Side-chain substitutions in an antibody Fv against a VbhA antitoxin

The target was the antitoxin VbhA domain-containing protein from Microvirga.

Target sequence: MTYSRDTTAISEITGQAVNTWSEEWQHECEARAVLKMSKEERDRFFNGKKDADGKTIDRGVISIRGLKSAEQIRTTVERMQVARG

Starting Fv, numbered sequentially along each chain: VH: EVQLVQSGAEVKKPGASVKVSCKASGYTFTDYEMHWVRQAPGQGLEWIGGIDLEDGEEFYRRKFQGRVTMTADTSTSTVYMELSSLRSEDTAVYYCARGEEKDGPFDYWGQGTLVTVSS VL: DVQVTQSPSSLSASVGDRVTITCRSSESKSHASYRRGSSWYLHKPGKAPQLLIYEASKRASGVPDRFSGSGSGTDFTLTISSLQPEDFATYYCQQARLSNYTFGQGTKVEIK

The two are predicted to dock like this:
Amino acid sequence: MTYSRDTTAISEITGQAVNTWSEEWQHECEARAVLKMSKEERDRFFNGKKDADGKTIDRGVISIRGLKSAEQIRTTVERMQVARG
Amino acid sequence: EVQLVQSGAEVKKPGASVKVSCKASGYTFTDYEMHWVRQAPGQGLEWIGGIDLEDGEEFYRRKFQGRVTMTADTSTSTVYMELSSLRSEDTAVYYCARGEEKDGPFDYWGQGTLVTVSS
Amino acid sequence: DVQVTQSPSSLSASVGDRVTITCRSSESKSHASYRRGSSWYLHKPGKAPQLLIYEASKRASGVPDRFSGSGSGTDFTLTISSLQPEDFATYYCQQARLSNYTFGQGTKVEIK
Repeated sequence: MTYSRDTTAISEITGQAVNTWSEEWQHECEARAVLKMSKEERDRFFNGKKDADGKTIDRGVISIRGLKSAEQIRTTVERMQVARG
Repeated sequence: EVQLVQSGAEVKKPGASVKVSCKASGYTFTDYEMHWVRQAPGQGLEWIGGIDLEDGEEFYRRKFQGRVTMTADTSTSTVYMELSSLRSEDTAVYYCARGEEKDGPFDYWGQGTLVTVSS
Repeated sequence: DVQVTQSPSSLSASVGDRVTITCRSSESKSHASYRRGSSWYLHKPGKAPQLLIYEASKRASGVPDRFSGSGSGTDFTLTISSLQPEDFATYYCQQARLSNYTFGQGTKVEIK
């Protein structure tokens, strides 16, 4: 295997080259994952889940990364849906 | 100097429980997470779970949910992991590891505690 | 469930060789935390694991500059630019996503 790695990819949202080390590319990767989730999986992804005793089953984006990050992901998902038609 | 010192080796029978301790020093205990990772003979590293020492939130890998409990004593800067209903497959070296931030790396590790489960 | 696969599982190389180890996450389950939660560890028999690389490409304190990390998305690479005798060890990648941590199965590096 050659050691060289691609540092650019084509954005599904803009159609333009994007640096694969960028936050833009990370956000697109996250949005792509969210689009594959069911409604229940999306809820757990953003909000997490606790059992009946209040113990954590899953931590969510809001808990780990904050509300701003959650909104950025949702916005990117919407943009990707529009780009796909 | 950051140090994580674990309790000594344990030999247990199937169905028993084990409680391993991890005493931290050299840093502000409640600013970090503490995680537990194990390695069974001939196997790779396996994350078990962690505890956020700022607010006491526990979180576990699903396969351990219900069998593992993590607790802390802030007065002694010590974290405990208790694994119940032991099976032979639980034979492993158990490590505590400090988590620098949420979803962050494990930057310091304890020396490991061998837990042997045999009939 | 996130699956993390390393390749190769083992390799033999000579002192001075350039060594590359690849870590892949399942596309559907790891995208949200790949760079932030991407780390590499060295583990020698009888010792605790040692952090080498965090945030995909940042070298931990005291780690020689022959170790480097790269990648994003689902693919991450650890490179040792010139293998030394002390680099005989098993290497693990780790992916963390919303406090769910998964290690790769490990890559054993043997020095010829």

All structures, and all gains or losses in binding, were computed rather than measured.

Variant 1. Heavy Phe59→Glu replaced a CDR-H2 ring that lay against target Arg59 in the starting design, the first template. Predicted binding was greatly diminished, and the template stayed. No reliable pose emerged, but the result suggested that an opposite charge could not stand in for a flat ring beside this arginine.

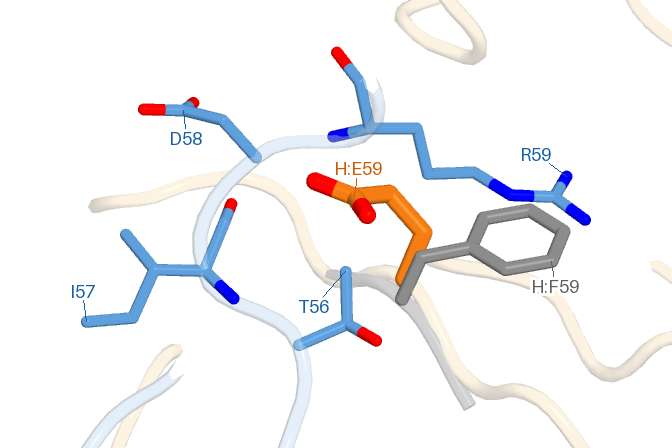
Heavy Phe59→Glu overlaid on the template's pose near target Thr56 and Arg59, with the old side chain gray, the new one orange and target residues blue. In every panel, a dashed line is a polar contact in that particular model; the text counts only contacts that most of the models share.

Variant 2. Heavy Lys102→Ile changed a CDR-H3 residue that hydrogen-bonded to the backbone of target Ser63, touched target Ile64 and sat near the like charge of target Arg59. Binding was expected to decrease sharply, so lysine stayed. The complex could not be modelled with confidence. Isoleucine's side chain cannot donate a hydrogen bond, a loss that may have outweighed any relief from repulsion.

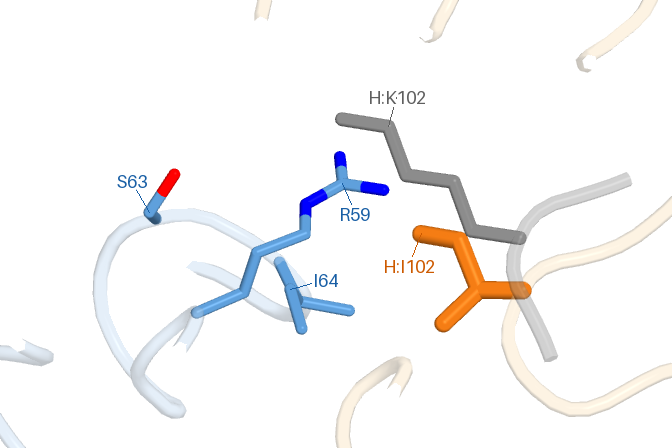
Heavy Lys102→Ile with target Arg59, Ser63 and Ile64.

Variant 3. Light Ser99→Phe altered a CDR-L3 serine that touched target Arg59 and hydrogen-bonded to it. In the prediction this looked like a long step backward, and it was dropped. Its placement was uncertain; plausibly the ring both cost the hydrogen bond and crowded a small space.

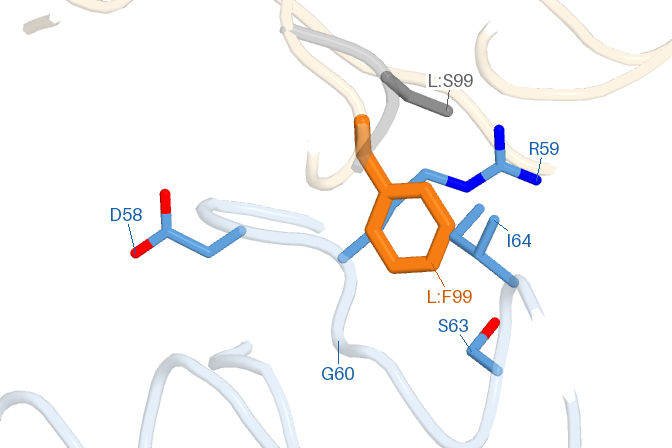
Light Ser99→Phe overlaid on the template's pose, with target Arg59, Gly60 and Ile64.

Variant 4. Heavy Asp52→Gln + light Tyr34→Phe changed, respectively, a CDR-H2 salt-bridge partner of target Arg59 and a CDR-L1 ring resting on target Gln26. With this pair, computed binding came out probably weaker, and neither substitution was kept. Both new residues only grazed those partners, and the pose shifted. Light Arg18 reached target Met1, while light Ser70 left target Trp21, and heavy Lys102 lost both its bond to target Ser63 and its proximity to target Arg59. The missing charge, the missing hydroxyl or both could have been responsible.

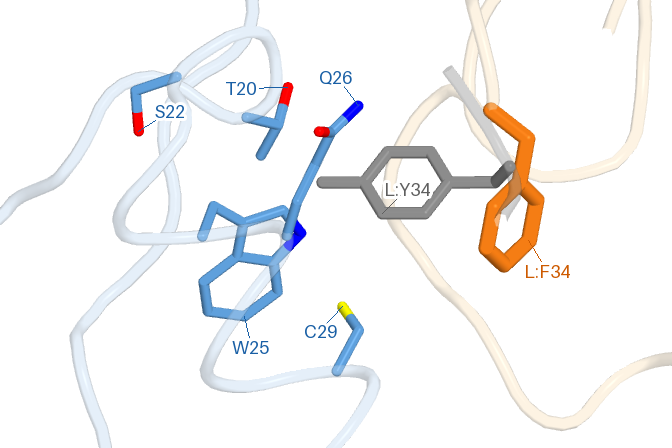
Light Tyr34→Phe with target Trp25, Gln26 and Cys29.

Variant 5. Heavy Glu33→Asp shortened a CDR-H1 side chain that formed a salt bridge with target Arg59. Modelled binding was diminished, and glutamate was retained. There was no dependable structure to inspect, but since the charge was unchanged, the bridge likely needed glutamate's extra methylene of reach.

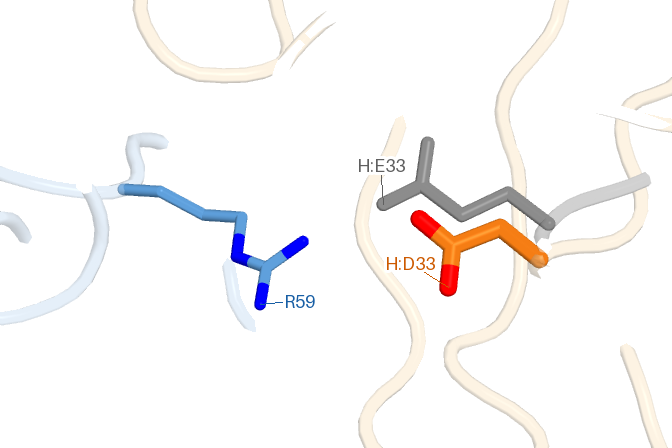
Heavy Glu33→Asp with target Arg59.

Variant 6. Heavy Phe59→His + light Leu98→Ile altered the ring beside target Arg59 and a CDR-L3 leucine nestled among target Phe45, Val61 and Ile64. Binding was expected to fall far below that of the template, which stood. No clear pose was obtained. Histidine is more polar than phenylalanine, and isoleucine branches closer to the backbone than leucine; either might have spoiled the fit.

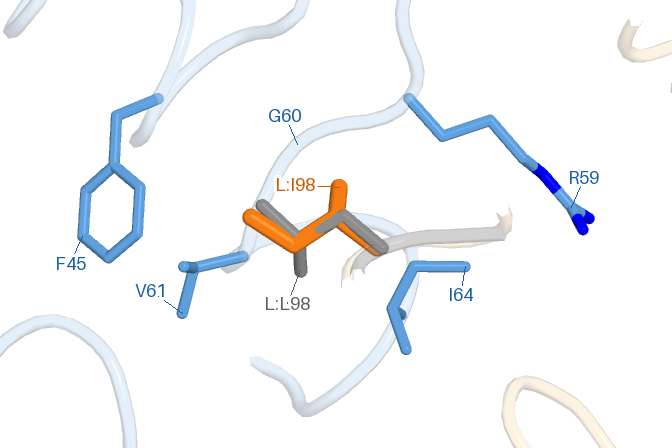
Light Leu98→Ile overlaid on the template's pose, with target Phe45, Val61 and Ile64.

Variant 7. Light Arg35→Asn replaced a CDR-L1 arginine that leaned on target Trp21. Frankly, the prediction made this look like a major setback, and arginine stayed. The new contacts could not be assigned. Arginine offers an indole ring a long chain and a flat, charged tip, which short, neutral asparagine presumably could not imitate.

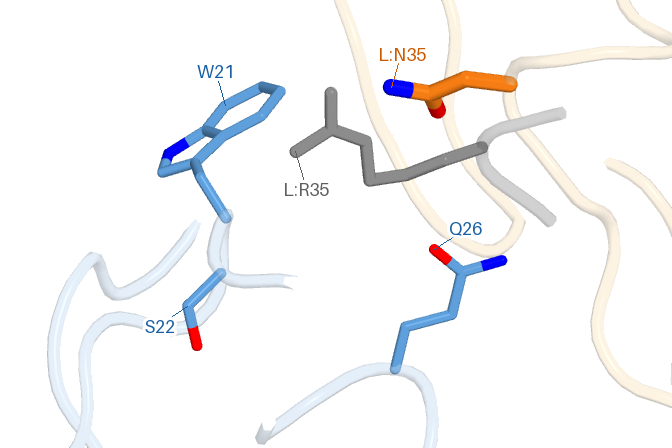
Light Arg35→Asn with target Trp21, Ser22 and Gln26.

Variant 8. Light Leu98→Phe put a ring in place of the leucine touching target Phe45, Val61 and Ile64. Predicted binding came out much weaker, and the substitution was discarded. Although the geometry was unresolved, hydrophobicity alone seemed insufficient: this patch of helical residues probably suited leucine's particular size and shape.

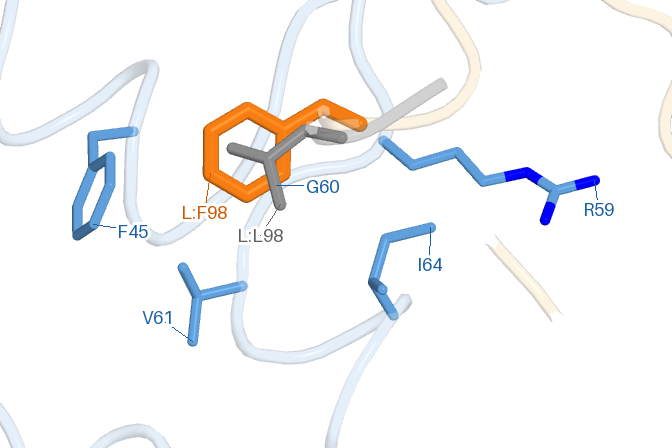
Light Leu98→Phe with target Phe45, Val61 and Ile64.

Variant 9. Light Ser99→Glu placed an acid where serine hydrogen-bonded to target Arg59. Computed binding was severely diminished, so serine remained. No trustworthy pose resulted. Glutamate, like phenylalanine, may have been too large, and that arginine already had three acidic partners on the heavy chain.

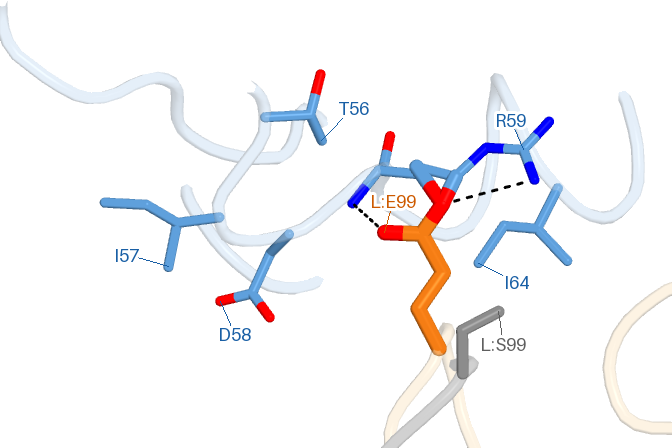
Light Ser99→Glu with target Asp58, Arg59 and Ile64.

Variant 10. Light His31→Phe changed a CDR-L1 residue with no consistent target contact. Binding was expected to increase, and this variant became the template. The new ring only brushed target Cys29, too little to explain the gain. A less polar ring may simply have sat more comfortably beside the target helix.

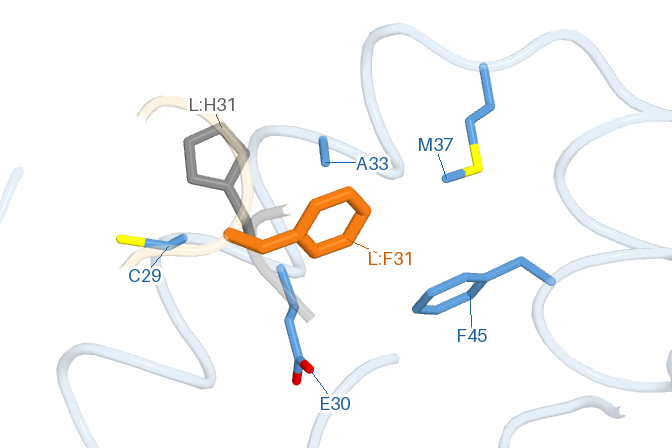
Light His31→Phe with target Cys29, Glu30, Ala33 and Phe45.

Variant 11. Light Phe31→Arg + light Arg36→Asn replaced that ring near target Cys29 and a CDR-L1 arginine in faint contact with target Ile64 and Arg65. As modelled, the pair looked like a large step backward and was not kept. Light Arg31 lay against target Ala33, while light Asn36 found no lasting partner. The pose moved: target Trp21 exchanged light Arg35 and Ser70 for light Ser72, and light Tyr34 left target Arg65. That rearrangement may have caused the loss, but neither substitution could be blamed alone.

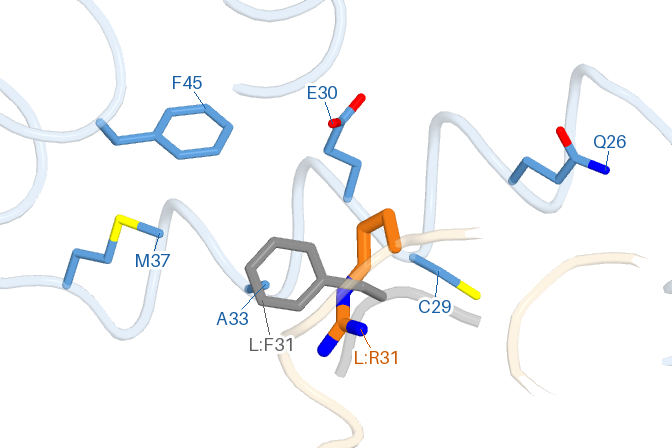
Light Phe31→Arg with target Cys29, Glu30, Ala33 and Phe45.

Variant 12. Heavy Glu58→Tyr changed a CDR-H2 acid that only skimmed target Lys55 and Thr56 in the template. Predicted binding came out far weaker, and glutamate stayed. The variant had no reliable pose, and such slight contacts did not explain the loss. Attraction to target Lys55, a salt-bridge partner in the starting design, may still have mattered.

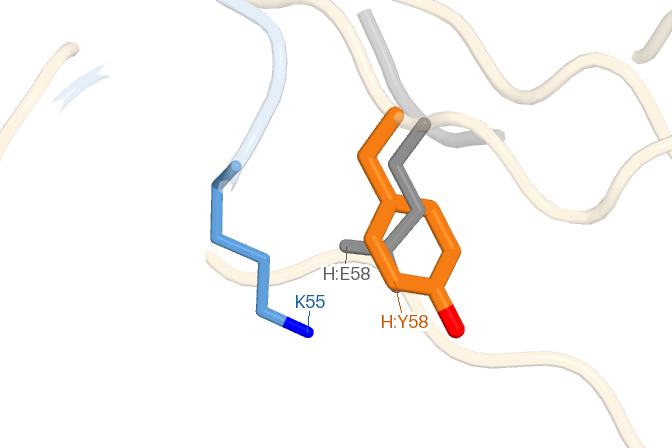
Heavy Glu58→Tyr with target Lys55.

Variant 13. Light Arg97→Tyr replaced a CDR-L3 arginine that just reached target Arg65. Predicted binding was enhanced, and the substitution joined light Phe31 in the template. The tyrosine hydrogen-bonded to target Glu30 and rested against target Phe45, while light Arg36 gained a hydrogen bond to the backbone of target Ile64. A ring bearing a hydroxyl apparently suited a site that was part hydrophobic and part acidic.

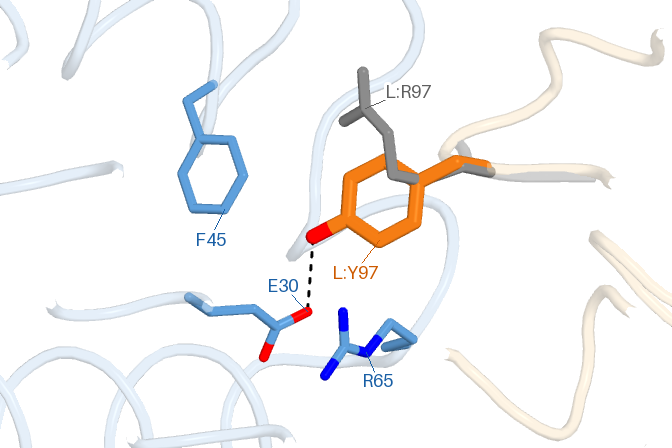
Light Arg97→Tyr with target Glu30, Phe45 and Arg65.

Variant 14. Light Lys29→Gln neutralized a CDR-L1 residue close to the positive charge of target Lys36. Binding was expected to stay about level with the template, which was kept. Glutamine made only glancing contact with target Cys29. The repulsion had presumably cost little, since flexible lysines can turn away from each other.

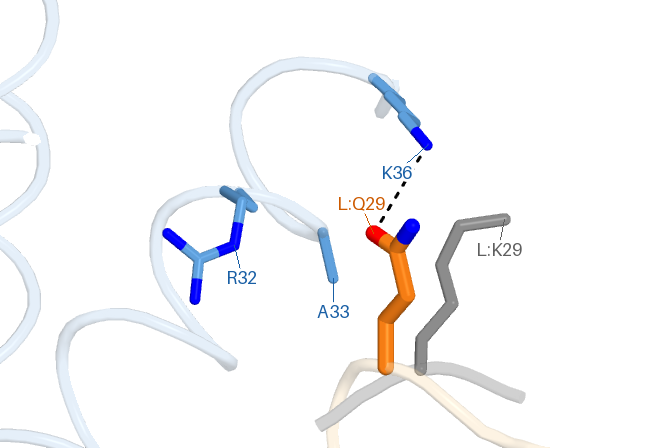
Light Lys29→Gln with target Arg32, Ala33 and Lys36.

Variant 15. Heavy Lys102→Trp replaced the lysine that bonded to the backbone of target Ser63 and touched target Ile64, near target Arg59. By prediction this looked like a step backward, and lysine again stayed. Tryptophan lay against target Ile64 and Arg65 but lacked the backbone bond. New hydrogen bonds joined heavy Glu57 to target Ser63 and the light Asp75 backbone to target Tyr3. However, heavy Asp103 and light Arg36 lost their contacts with target Ile64, as did light Tyr34 with target Arg65. Together with the isoleucine variant, this suggested that a slender hydrogen-bond donor served better than hydrophobic bulk.

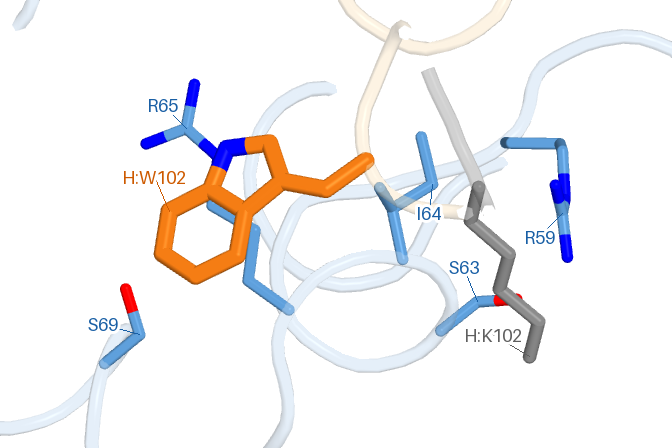
Heavy Lys102→Trp with target Arg59, Ser63, Ile64 and Arg65.

Variant 16. Light Ser99→Trp put an indole where serine bonded to target Arg59. Computed binding came out far weaker, leaving the template unchanged. The Fv could not be placed confidently. Phenylalanine, glutamate and tryptophan are all larger than serine and lack its hydroxyl, so crowding or a lost hydrogen bond could explain all three results.

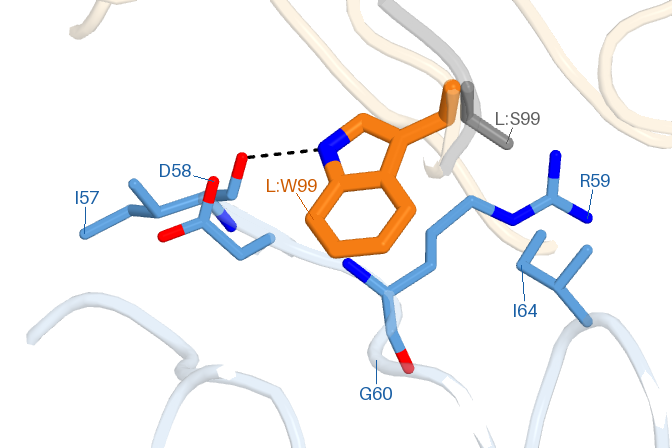
Light Ser99→Trp with target Asp58, Arg59, Gly60 and Ile64.

Variant 17. Light Lys29→Pro + light Ala56→Leu changed the lysine near target Lys36 and a CDR-L2 alanine touching target Trp21. Modelled binding was enhanced, and both entered the template. Proline grazed target Cys29, and leucine kept the contact with target Trp21. That tryptophan lost light Ser70 but gained packing from light Ser38 and a hydrogen bond from light Arg35 to its backbone. Light Ser72 also bonded to the backbone of target Arg5. Given variant 14, charge removal alone was an unlikely explanation. Leucine may have covered the indole better, or proline may have stiffened CDR-L1, but neither was tested alone.

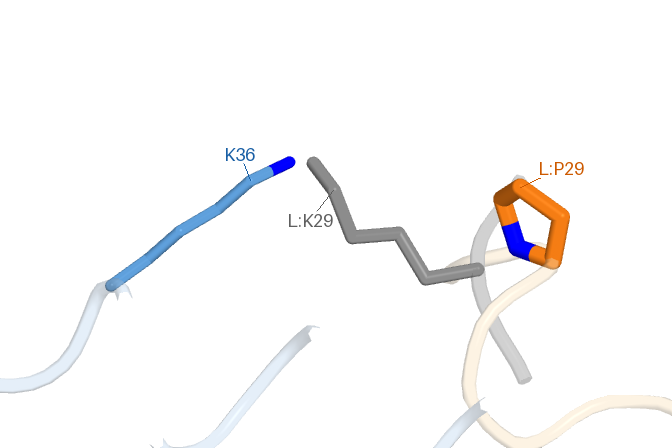
Light Lys29→Pro with target Lys36.

Variant 17 was the best design overall, with predicted binding far better than at the start. It carried light Lys29→Pro + light His31→Phe + light Ala56→Leu + light Arg97→Tyr, and its interface was modelled with confidence.

Final Fv: VH: EVQLVQSGAEVKKPGASVKVSCKASGYTFTDYEMHWVRQAPGQGLEWIGGIDLEDGEEFYRRKFQGRVTMTADTSTSTVYMELSSLRSEDTAVYYCARGEEKDGPFDYWGQGTLVTVSS VL: DVQVTQSPSSLSASVGDRVTITCRSSESPSFASYRRGSSWYLHKPGKAPQLLIYELSKRASGVPDRFSGSGSGTDFTLTISSLQPEDFATYYCQQAYLSNYTFGQGTKVEIK

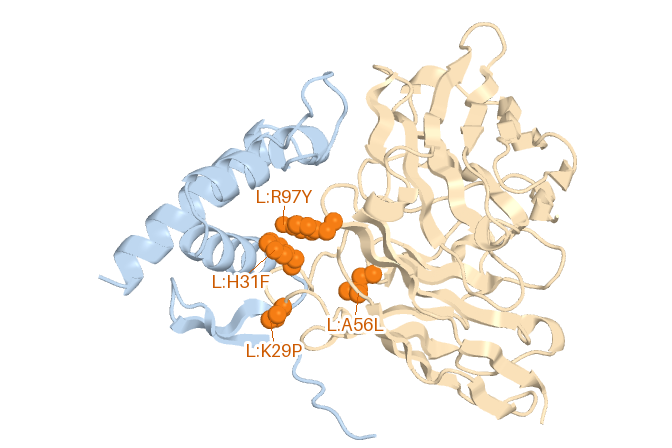
The whole final complex, with the target pale blue, the Fv pale orange and side chains that differ from the start as orange spheres.

The predictions favored a binder that held three regions of the target. The first was the loop residue Arg59, met by the acids heavy Glu33, Asp52 and Glu57, the ring of heavy Phe59 and the small, polar light Ser99. Nearby, glutamate was preferred to tyrosine at heavy 58.

The second was the helical surface around target Phe45 and Ile64. It favored leucine at light 98, a hydrogen-bonding ring at light 97 and lysine at heavy 102, which reached the target backbone. A nonpolar ring suited light 31, where phenylalanine finally lay against target Glu30, Ala33 and Phe45.

The third was target Trp21, surrounded in the final design by light Ser33, Arg35, Ser38 and Leu56 and by framework residues including light Phe76. Here the predictions favored a long arginine at light 35 and accommodated an aliphatic side chain at light 56.

They disfavored enlarging light Ser99 or Leu98, shortening heavy Glu33 or light Arg35, making heavy Lys102 hydrophobic, and trading the ring of heavy Phe59 for yet another acid beside target Arg59.